Designing a nanobody against ribosomal protein bS6c

The target is bS6c from Cyanophora, a protein of the small ribosomal subunit; the chain below may be only one domain of it.

Target sequence: MQVITLQKPSKKITYRTTYILKPSLTEEEITKEIEDYQKLLIDNGAEDIIIENTGKCRLAYLINKQNDGIYFQITYRGANTLVNILQRRMRLSINTLRYQTFKV

The site combines helical residues, from E27 through I34, E35 and Q38 to N44, with a neighbouring strand, I49 to N53, and F72 on another strand. It offers acidic side chains (E27, E28, E35, E52) beside greasy ones (I30, I34, I42, I51, F72). Any binder here has to satisfy both characters at once.

The binder is a nanobody, a single antibody domain that makes contact mostly through three loops, CDR1, CDR2 and CDR3.

Starting binder sequence: EVQLVESGGGLVQAGGSLRLSCAASGSLSSALRVGWYRQAPGKQRVVVASIGRGGSTRYSNSVKGRFTISRDNAKNTVYLQMNSLKPEDTAVYYCWLIGSDFNFYWGQGTQVTVSS

Residues are numbered sequentially along each chain as shown, not by an antibody scheme. In the starting model, the binder's R33, R53 and R58 pair with target acids, while its CDR3 lays I98, F102 and F104 against the helix and strand. Nothing here was measured in a laboratory: structures and outcomes alike are computed, and whether any of these designs really binds is unknown. Each candidate below is compared with the best design so far.

Problem: Take L32 in CDR1 and I98 in CDR3. Does L32->I/I98->M strengthen the binding of the binder to the target?

Solution: No, binding is predicted to get weaker, and the starting design stays in place. L32 rests on the target's E27 and T31, and I98 on I34 and E35. The model gives neither new side chain a dependable position. A changed hydrophobic shape may fit less well, but the pair cannot tell us which replacement matters.

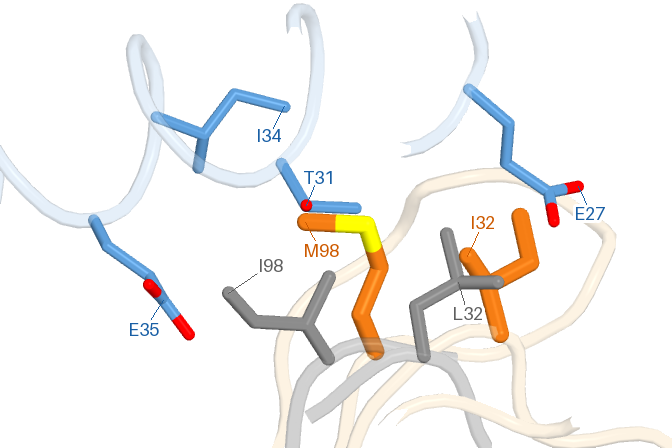
Close-up of L32->I/I98->M near target residues E27, T31, I34 and E35, with the old side chains gray, the new ones orange and the target's residues blue. Throughout, dashed lines are the polar contacts of just the one model drawn; the text counts only contacts that most of the models share.

Problem: Now touch I98 alone, and only trim it. Is I98->V a gain-of-affinity substitution?

Solution: No, it is predicted to reduce affinity, so I98 stays. The isoleucine sits against the target's I34 and E35; the valine has no reliably modelled placement. Valine is just as greasy but shorter, so the likely loss is one of reach towards the helix.

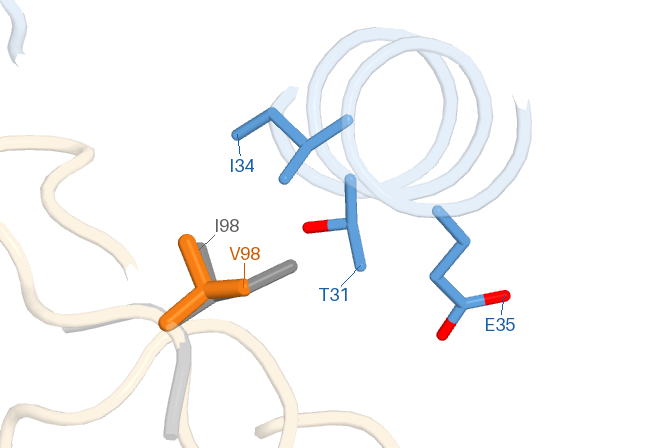
Close-up of I98->V near target residues T31, I34 and E35.

Problem: Further along CDR3, N103 lies near an acidic residue, E52. Does N103->R improve complementarity at the interface with the target?

Solution: No, binding is predicted to worsen, and N103 is kept. The asparagine touches E52, and its side chain hydrogen-bonds to the backbone of N53. The arginine cannot be placed with confidence. Opposite charge near E52 does not rescue it, perhaps because so long a side chain cannot replace a compact amide.

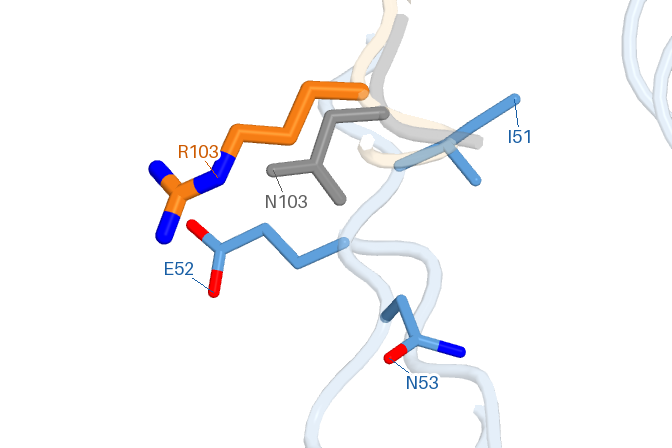
Close-up of N103->R near target residues I51, E52 and N53.

Problem: If a large side chain is the difficulty, try one almost the same size as asparagine. Evaluate how N103->D affects this binder compared with the best design so far.

Solution: It probably underperforms the reference, which remains unchanged. The same contacts are at stake, with E52 and the backbone of N53, and again the new side chain has no trustworthy pose. Aspartate resembles asparagine in size but carries a negative charge, probably unwelcome beside the target's E52.

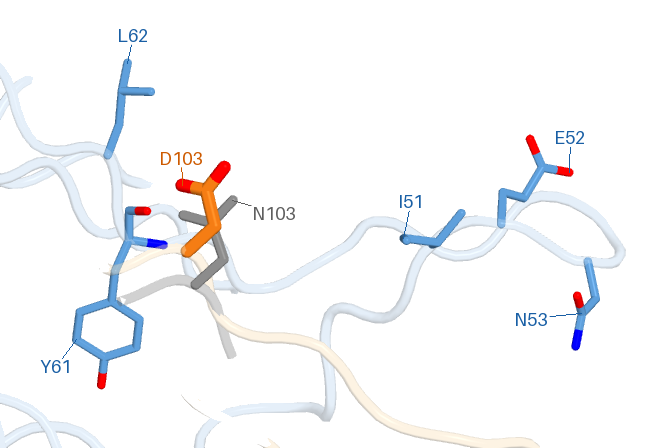
Close-up of N103->D near target residues I51, E52, N53, Y61 and L62.

Problem: Move to R58 in CDR2 and W96 at the start of CDR3. Would you expect R58->H/W96->S to destabilise the binder–target complex?

Solution: Yes, the complex is predicted to be less stable, and both original residues stay. R58 forms salt bridges with the target's E35 and D36, though K32 is a like charge close by; W96 packs against E35. Neither replacement is confidently positioned. Weaker charge and a lost aromatic surface could both contribute, and this pair does not separate them.

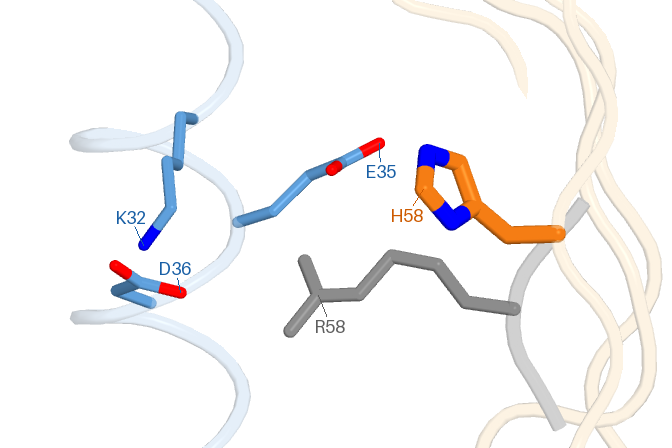
Close-up of R58->H near target residues K32, E35 and D36.

Problem: Another pair spans CDR2 and CDR3. Should R53->K/N103->T be avoided?

Solution: Yes, predicted binding drops, and the best design so far is not replaced. R53 has a salt bridge with the target's E27, while N103 has its contact with E52 and its bond to the backbone of N53. The modelled positions of both new side chains are uncertain. Lysine keeps the positive charge, whereas threonine lacks the amide, so position 103 is the likelier source of trouble; the pair alone cannot settle it.

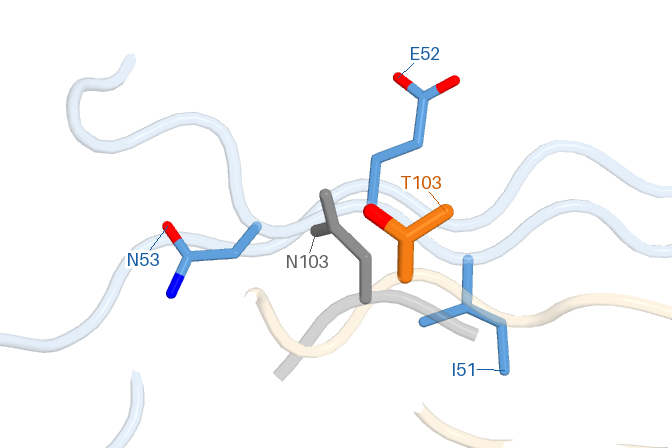
Close-up of N103->T near target residues I51, E52 and N53.

Problem: S50 is in CDR2 and F104 in CDR3. Does S50->V/F104->Y strengthen the binding of the binder to the target?

Solution: Yes, it is predicted to strengthen binding, and both replacements are carried forward. S50 gives up a hydrogen bond to the target's E35, and V50 makes only slight contact there. Y104 keeps the packing on Q38 and I51 and the backbone bond with I51, while adding contact with I49 and a hydrogen bond to Q38. Elsewhere, R33 gains a salt bridge with E28 and W96 loses its packing on E35. The tyrosine's added polar group may help, but the credit belongs to the pair.

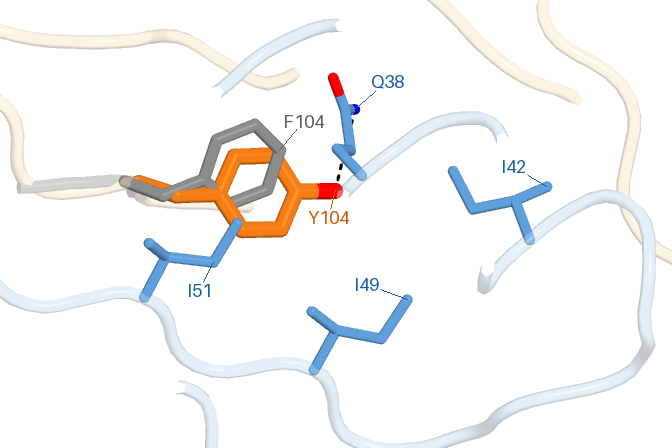
Close-up of F104->Y near target residues Q38, I42, I49 and I51.

Problem: The other CDR3 phenylalanine, F102, faces E27, I30, I34, N53 and F72. Is F102->Y a gain-of-affinity substitution?

Solution: Yes, affinity is predicted to improve, and Y102 joins the best design so far. The ring keeps the same target neighbours, and framework residue W106 gains contact with D48. Tyrosine preserves the aromatic surface and adds a hydroxyl, which the mixed surroundings appear to tolerate. The contacts do not fully explain the gain.

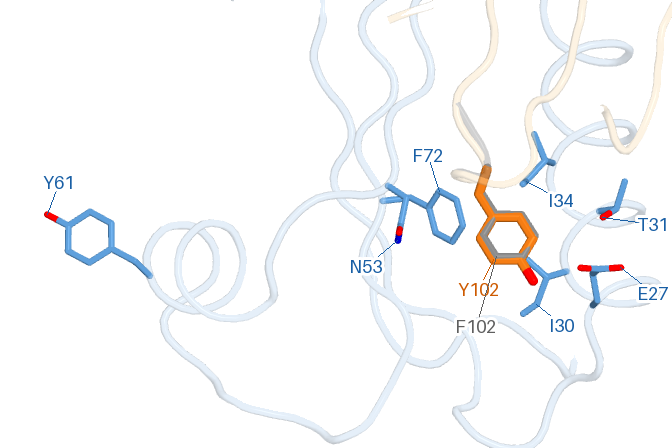
Close-up of F102->Y near target residues E27, I30, T31, I34, N53, Y61 and F72.

Problem: Return to R58 in CDR2, this time on its own. Does R58->G improve complementarity at the interface with the target?

Solution: No, binding is predicted to worsen greatly, so R58 stays. The arginine forms a salt bridge with the target's E35. Glycine has no side chain to offer that acid, and the model finds no settled arrangement for the variant here. Loss of the positive charge is the simplest inference.

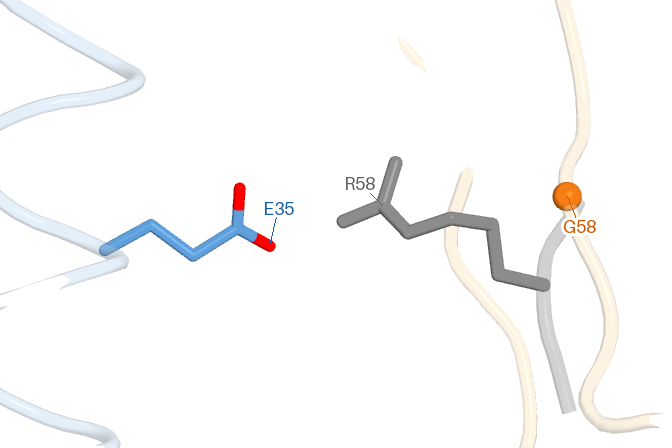
Close-up of R58->G near target residue E35.

Problem: V50, which arrived alongside Y104, can be shortened by itself. Evaluate how V50->A affects this binder compared with the best design so far.

Solution: It probably underperforms the reference, and V50 is retained. Both valine and alanine only graze the target's E35, and V47 even gains contact with K39 in the variant. The listed contacts therefore do not explain the drop; a loss of hydrophobic bulk is one possibility.

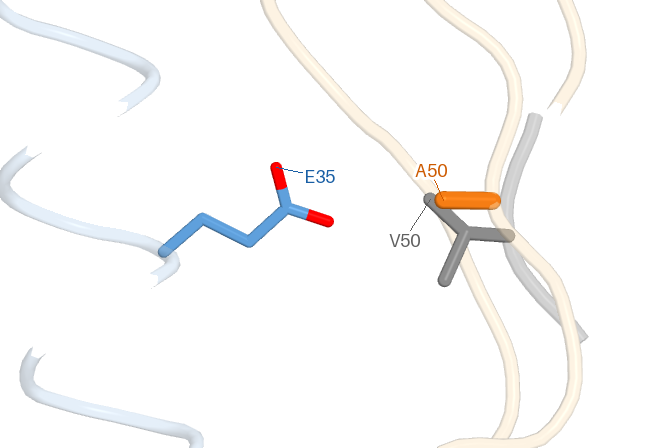
Close-up of V50->A near target residue E35.

Problem: Could an aromatic ring take over from the arginine in CDR2? Would you expect R58->Y to destabilise the binder–target complex?

Solution: Yes, the complex is predicted to be far less stable, and R58 stays once more. Its salt bridge with the target's E35 is again what is at risk, and the tyrosine has no pose worth trusting. Tyrosine brings size and a polar hydroxyl but no positive charge, which is probably what this spot lacks without arginine.

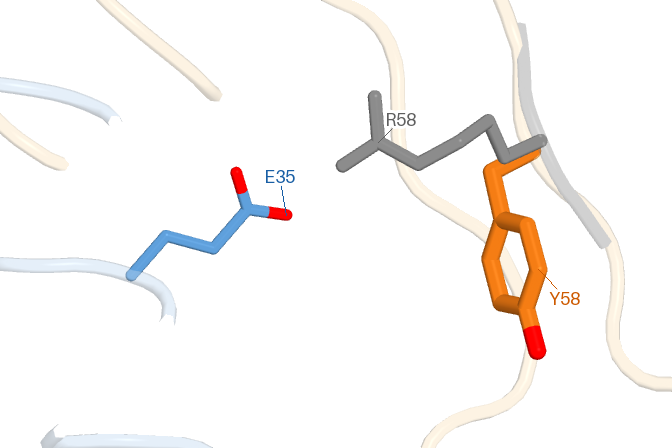
Close-up of R58->Y near target residue E35, with the variant laid onto the earlier design's pose.

Problem: Y104 now packs on Q38, I49 and I51. Swap its ring for a flexible amide. Should Y104->Q be avoided?

Solution: No, it is predicted to boost binding, and Q104 is carried forward. The glutamine keeps a hydrogen bond to the target's Q38 but loses the packing and the backbone bond with I51. Y37 exchanges its contact with I42 for a hydrogen bond to Q38, while I98 loses contact with E35 and N103 with E52. A polar side chain plausibly suits Q38, yet these losses leave the improvement largely unexplained.

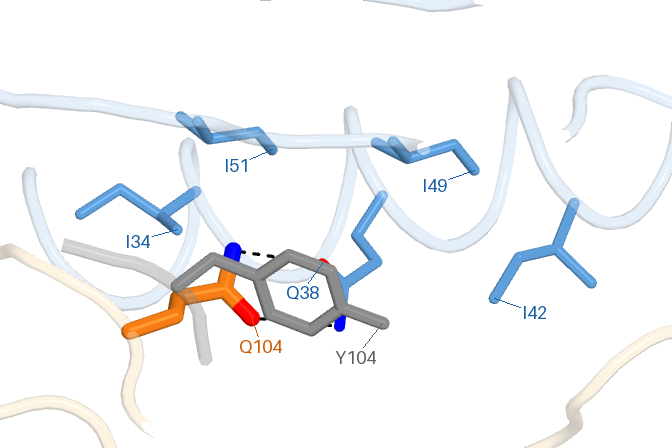
Close-up of Y104->Q near target residues I34, Q38, I42, I49 and I51.

Problem: Two greasy positions come up again, one in CDR1 and one in CDR3. Does L32->V/I98->L strengthen the binding of the binder to the target?

Solution: No, binding is predicted to get much weaker, and L32 and I98 remain. The puzzle is that local contact looks healthy: V32 touches the target's E27 and T31, and L98 touches T31 and I34. Elsewhere, Q44 loses G45 and Y102 loses N53. Those changes hardly account for so large a drop, and the two replacements cannot be separated.

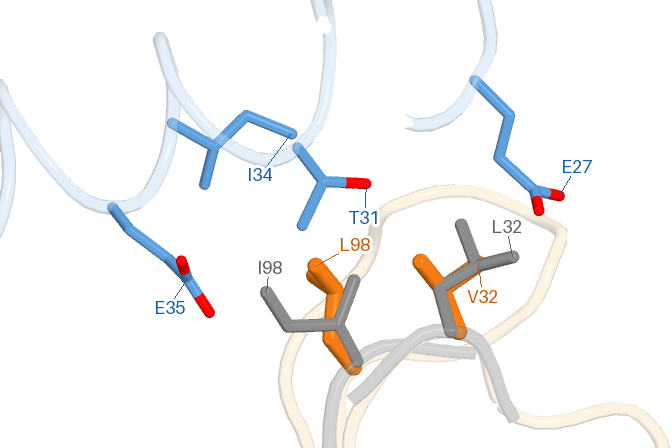
Close-up of L32->V/I98->L near target residues E27, T31, I34 and E35.

Problem: R53 in CDR2 was changed earlier only in company. Is R53->K, alone, a gain-of-affinity substitution?

Solution: No, predicted affinity is essentially unchanged, and the best design so far keeps R53. Both arginine and lysine form a salt bridge with the target's E27, though Q44 loses contact with G45. Positive charge seems to be what counts here, and either side chain supplies it.

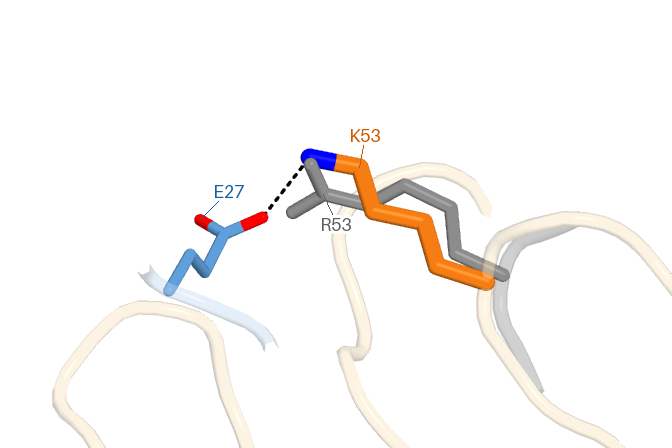
Close-up of R53->K near target residue E27.

Problem: Two neighbours in CDR3 change together, one of them back to the starting phenylalanine. Does N103->T/Q104->F improve complementarity at the interface with the target?

Solution: No, binding is predicted to worsen greatly, and N103 and Q104 stay. N103 bonds through its side chain to the backbone of the target's N53, and Q104 hydrogen-bonds to Q38. Neither new residue is modelled with confidence. Phenylalanine cannot make a side-chain hydrogen bond, which may hurt beside Q38, but the blame is shared with threonine.

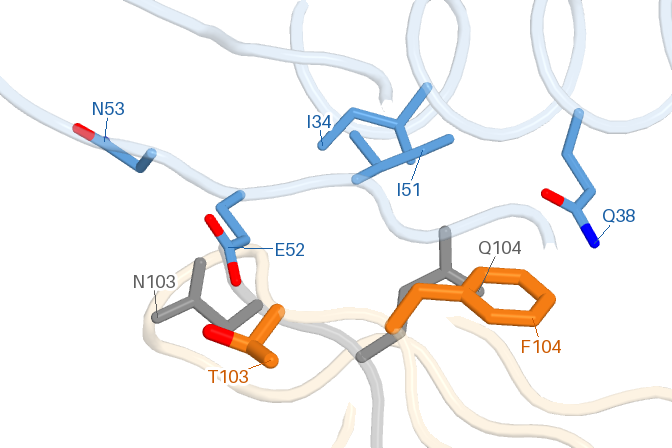
Close-up of N103->T/Q104->F near target residues I34, Q38, I51, E52 and N53.

Problem: R33 in CDR1 faces two glutamates. Evaluate how R33->A affects this binder compared with the best design so far.

Solution: It probably underperforms the reference by a wide margin, so R33 is kept. The arginine forms salt bridges with the target's E28 and E35 and packs on T31 and E35. Alanine only skims T31 and E35, and Y102 loses contact with E27. Removing the charge leaves two acids without their partner, the likely reason for the fall.

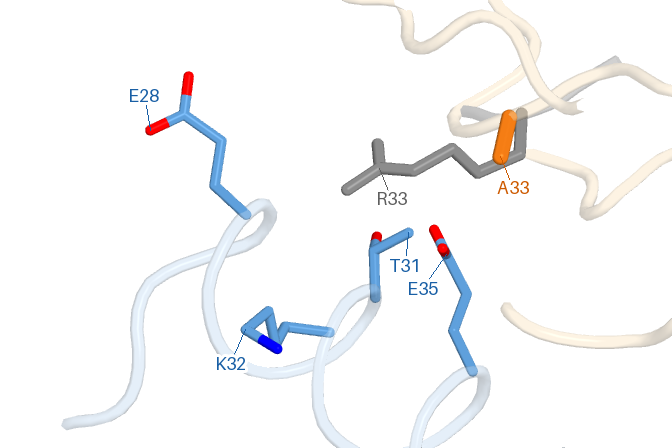
Close-up of R33->A near target residues E28, T31, K32 and E35.

Problem: Y102 sits among I30, I34 and F72. Would you expect Y102->H to destabilise the binder–target complex?

Solution: Yes, the complex is predicted to be much less stable, and Y102 remains. The tyrosine ring also touches the target's E27 and N53. Histidine's position is left unresolved by the model. Its ring is smaller and more polar, probably a poor exchange in such greasy company.

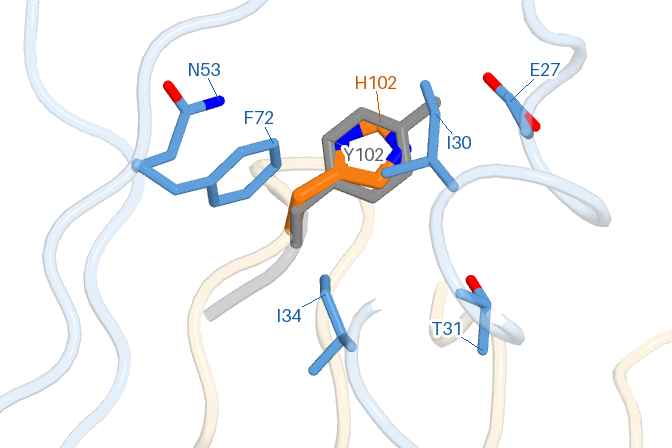
Close-up of Y102->H near target residues E27, I30, T31, I34, N53 and F72.

Problem: Alanine at position 33 had no polar group. Serine has one. Should R33->S be avoided?

Solution: Yes, predicted binding drops sharply, and R33 stays. The salt bridges with the target's E28 and E35 are again what the arginine provides, and serine has no firm modelled placement. A small hydroxyl is polar but uncharged, so it is unlikely to replace them.

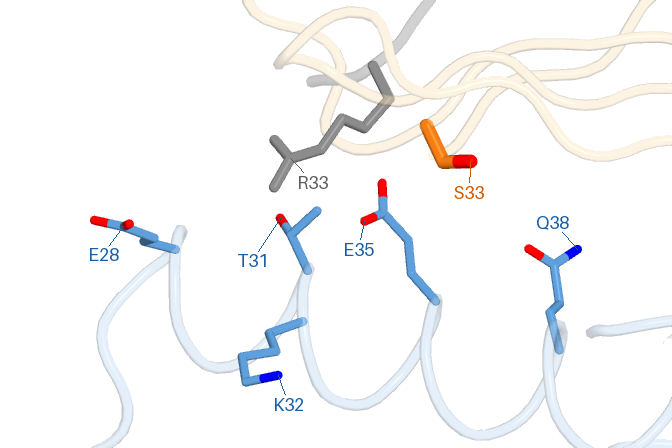
Close-up of R33->S near target residues E28, T31, K32, E35 and Q38.

Problem: L28 in CDR1 has no steady contact with the target, whereas Q104 in CDR3 bonds to Q38. Does L28->I/Q104->T strengthen the binding of the binder to the target?

Solution: Yes, it is predicted to strengthen binding, and both replacements are carried forward. I28 still has no steady target contact. T104 gives up the bond to Q38 but packs on I51, bonding to it backbone to backbone and also from its side chain to the I51 backbone. Y37 regains contact with I42, and W96 now packs on and hydrogen-bonds to Q38. A small side chain with a hydroxyl seems to suit the strand, though the pair leaves any effect of I28 open.

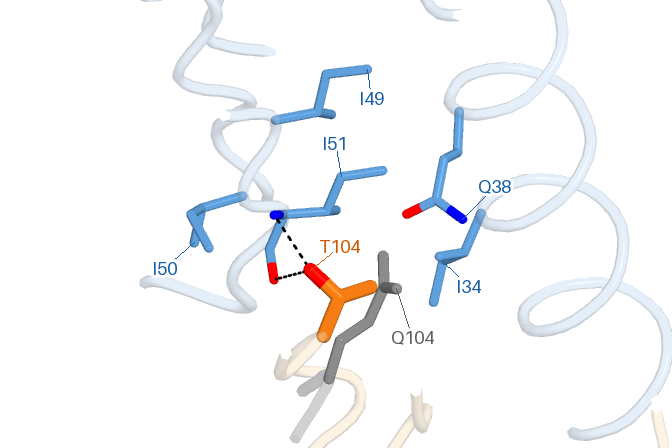
Close-up of Q104->T near target residues I34, Q38, I49, I50 and I51.

That last candidate is the overall best, predicted to bind far better than the starting design. It differs from the start by L28->I/S50->V/F102->Y/F104->T.

Final binder sequence: EVQLVESGGGLVQAGGSLRLSCAASGSISSALRVGWYRQAPGKQRVVVAVIGRGGSTRYSNSVKGRFTISRDNAKNTVYLQMNSLKPEDTAVYYCWLIGSDYNTYWGQGTQVTVSS

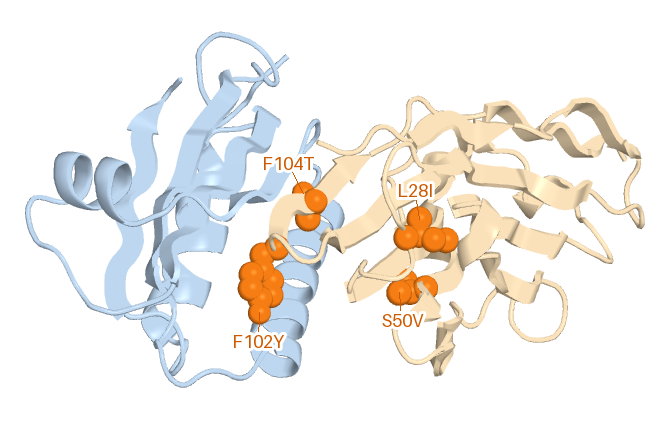
The whole final complex, with the target pale blue, the binder pale orange and the side chains that differ from the start shown as orange spheres.

So what does this target want from a binder? First, the predictions favor positive charge facing its acidic helix. R33 answers E28 and E35, and both uncharged replacements fall far behind. R58 answers E35; glycine and tyrosine each cost a great deal, and histidine also fared worse, though in a pair. At position 53, facing E27, arginine and lysine look interchangeable.

Second, they favor a fitted greasy patch. Position 102 wants a large aromatic ring against I30, I34 and F72: tyrosine is preferred to phenylalanine, and histidine is best avoided. Keep isoleucine at 98, since even valine costs something. Leucine at 32 and tryptophan at 96 are also safer left alone, though their replacements were only tried in pairs. At 50, valine is favored over alanine.

Third, they favor careful polar contact along the strand. N103 suits the ground beside E52 and N53; arginine and aspartate each weaken predicted binding, and threonine appeared only in losing pairs. Position 104 is more adaptable: tyrosine, glutamine and threonine each appeared in an improved design, with threonine, bonded to I51, in the best. Returning to phenylalanine there looks unwise, although that evidence comes from a pair.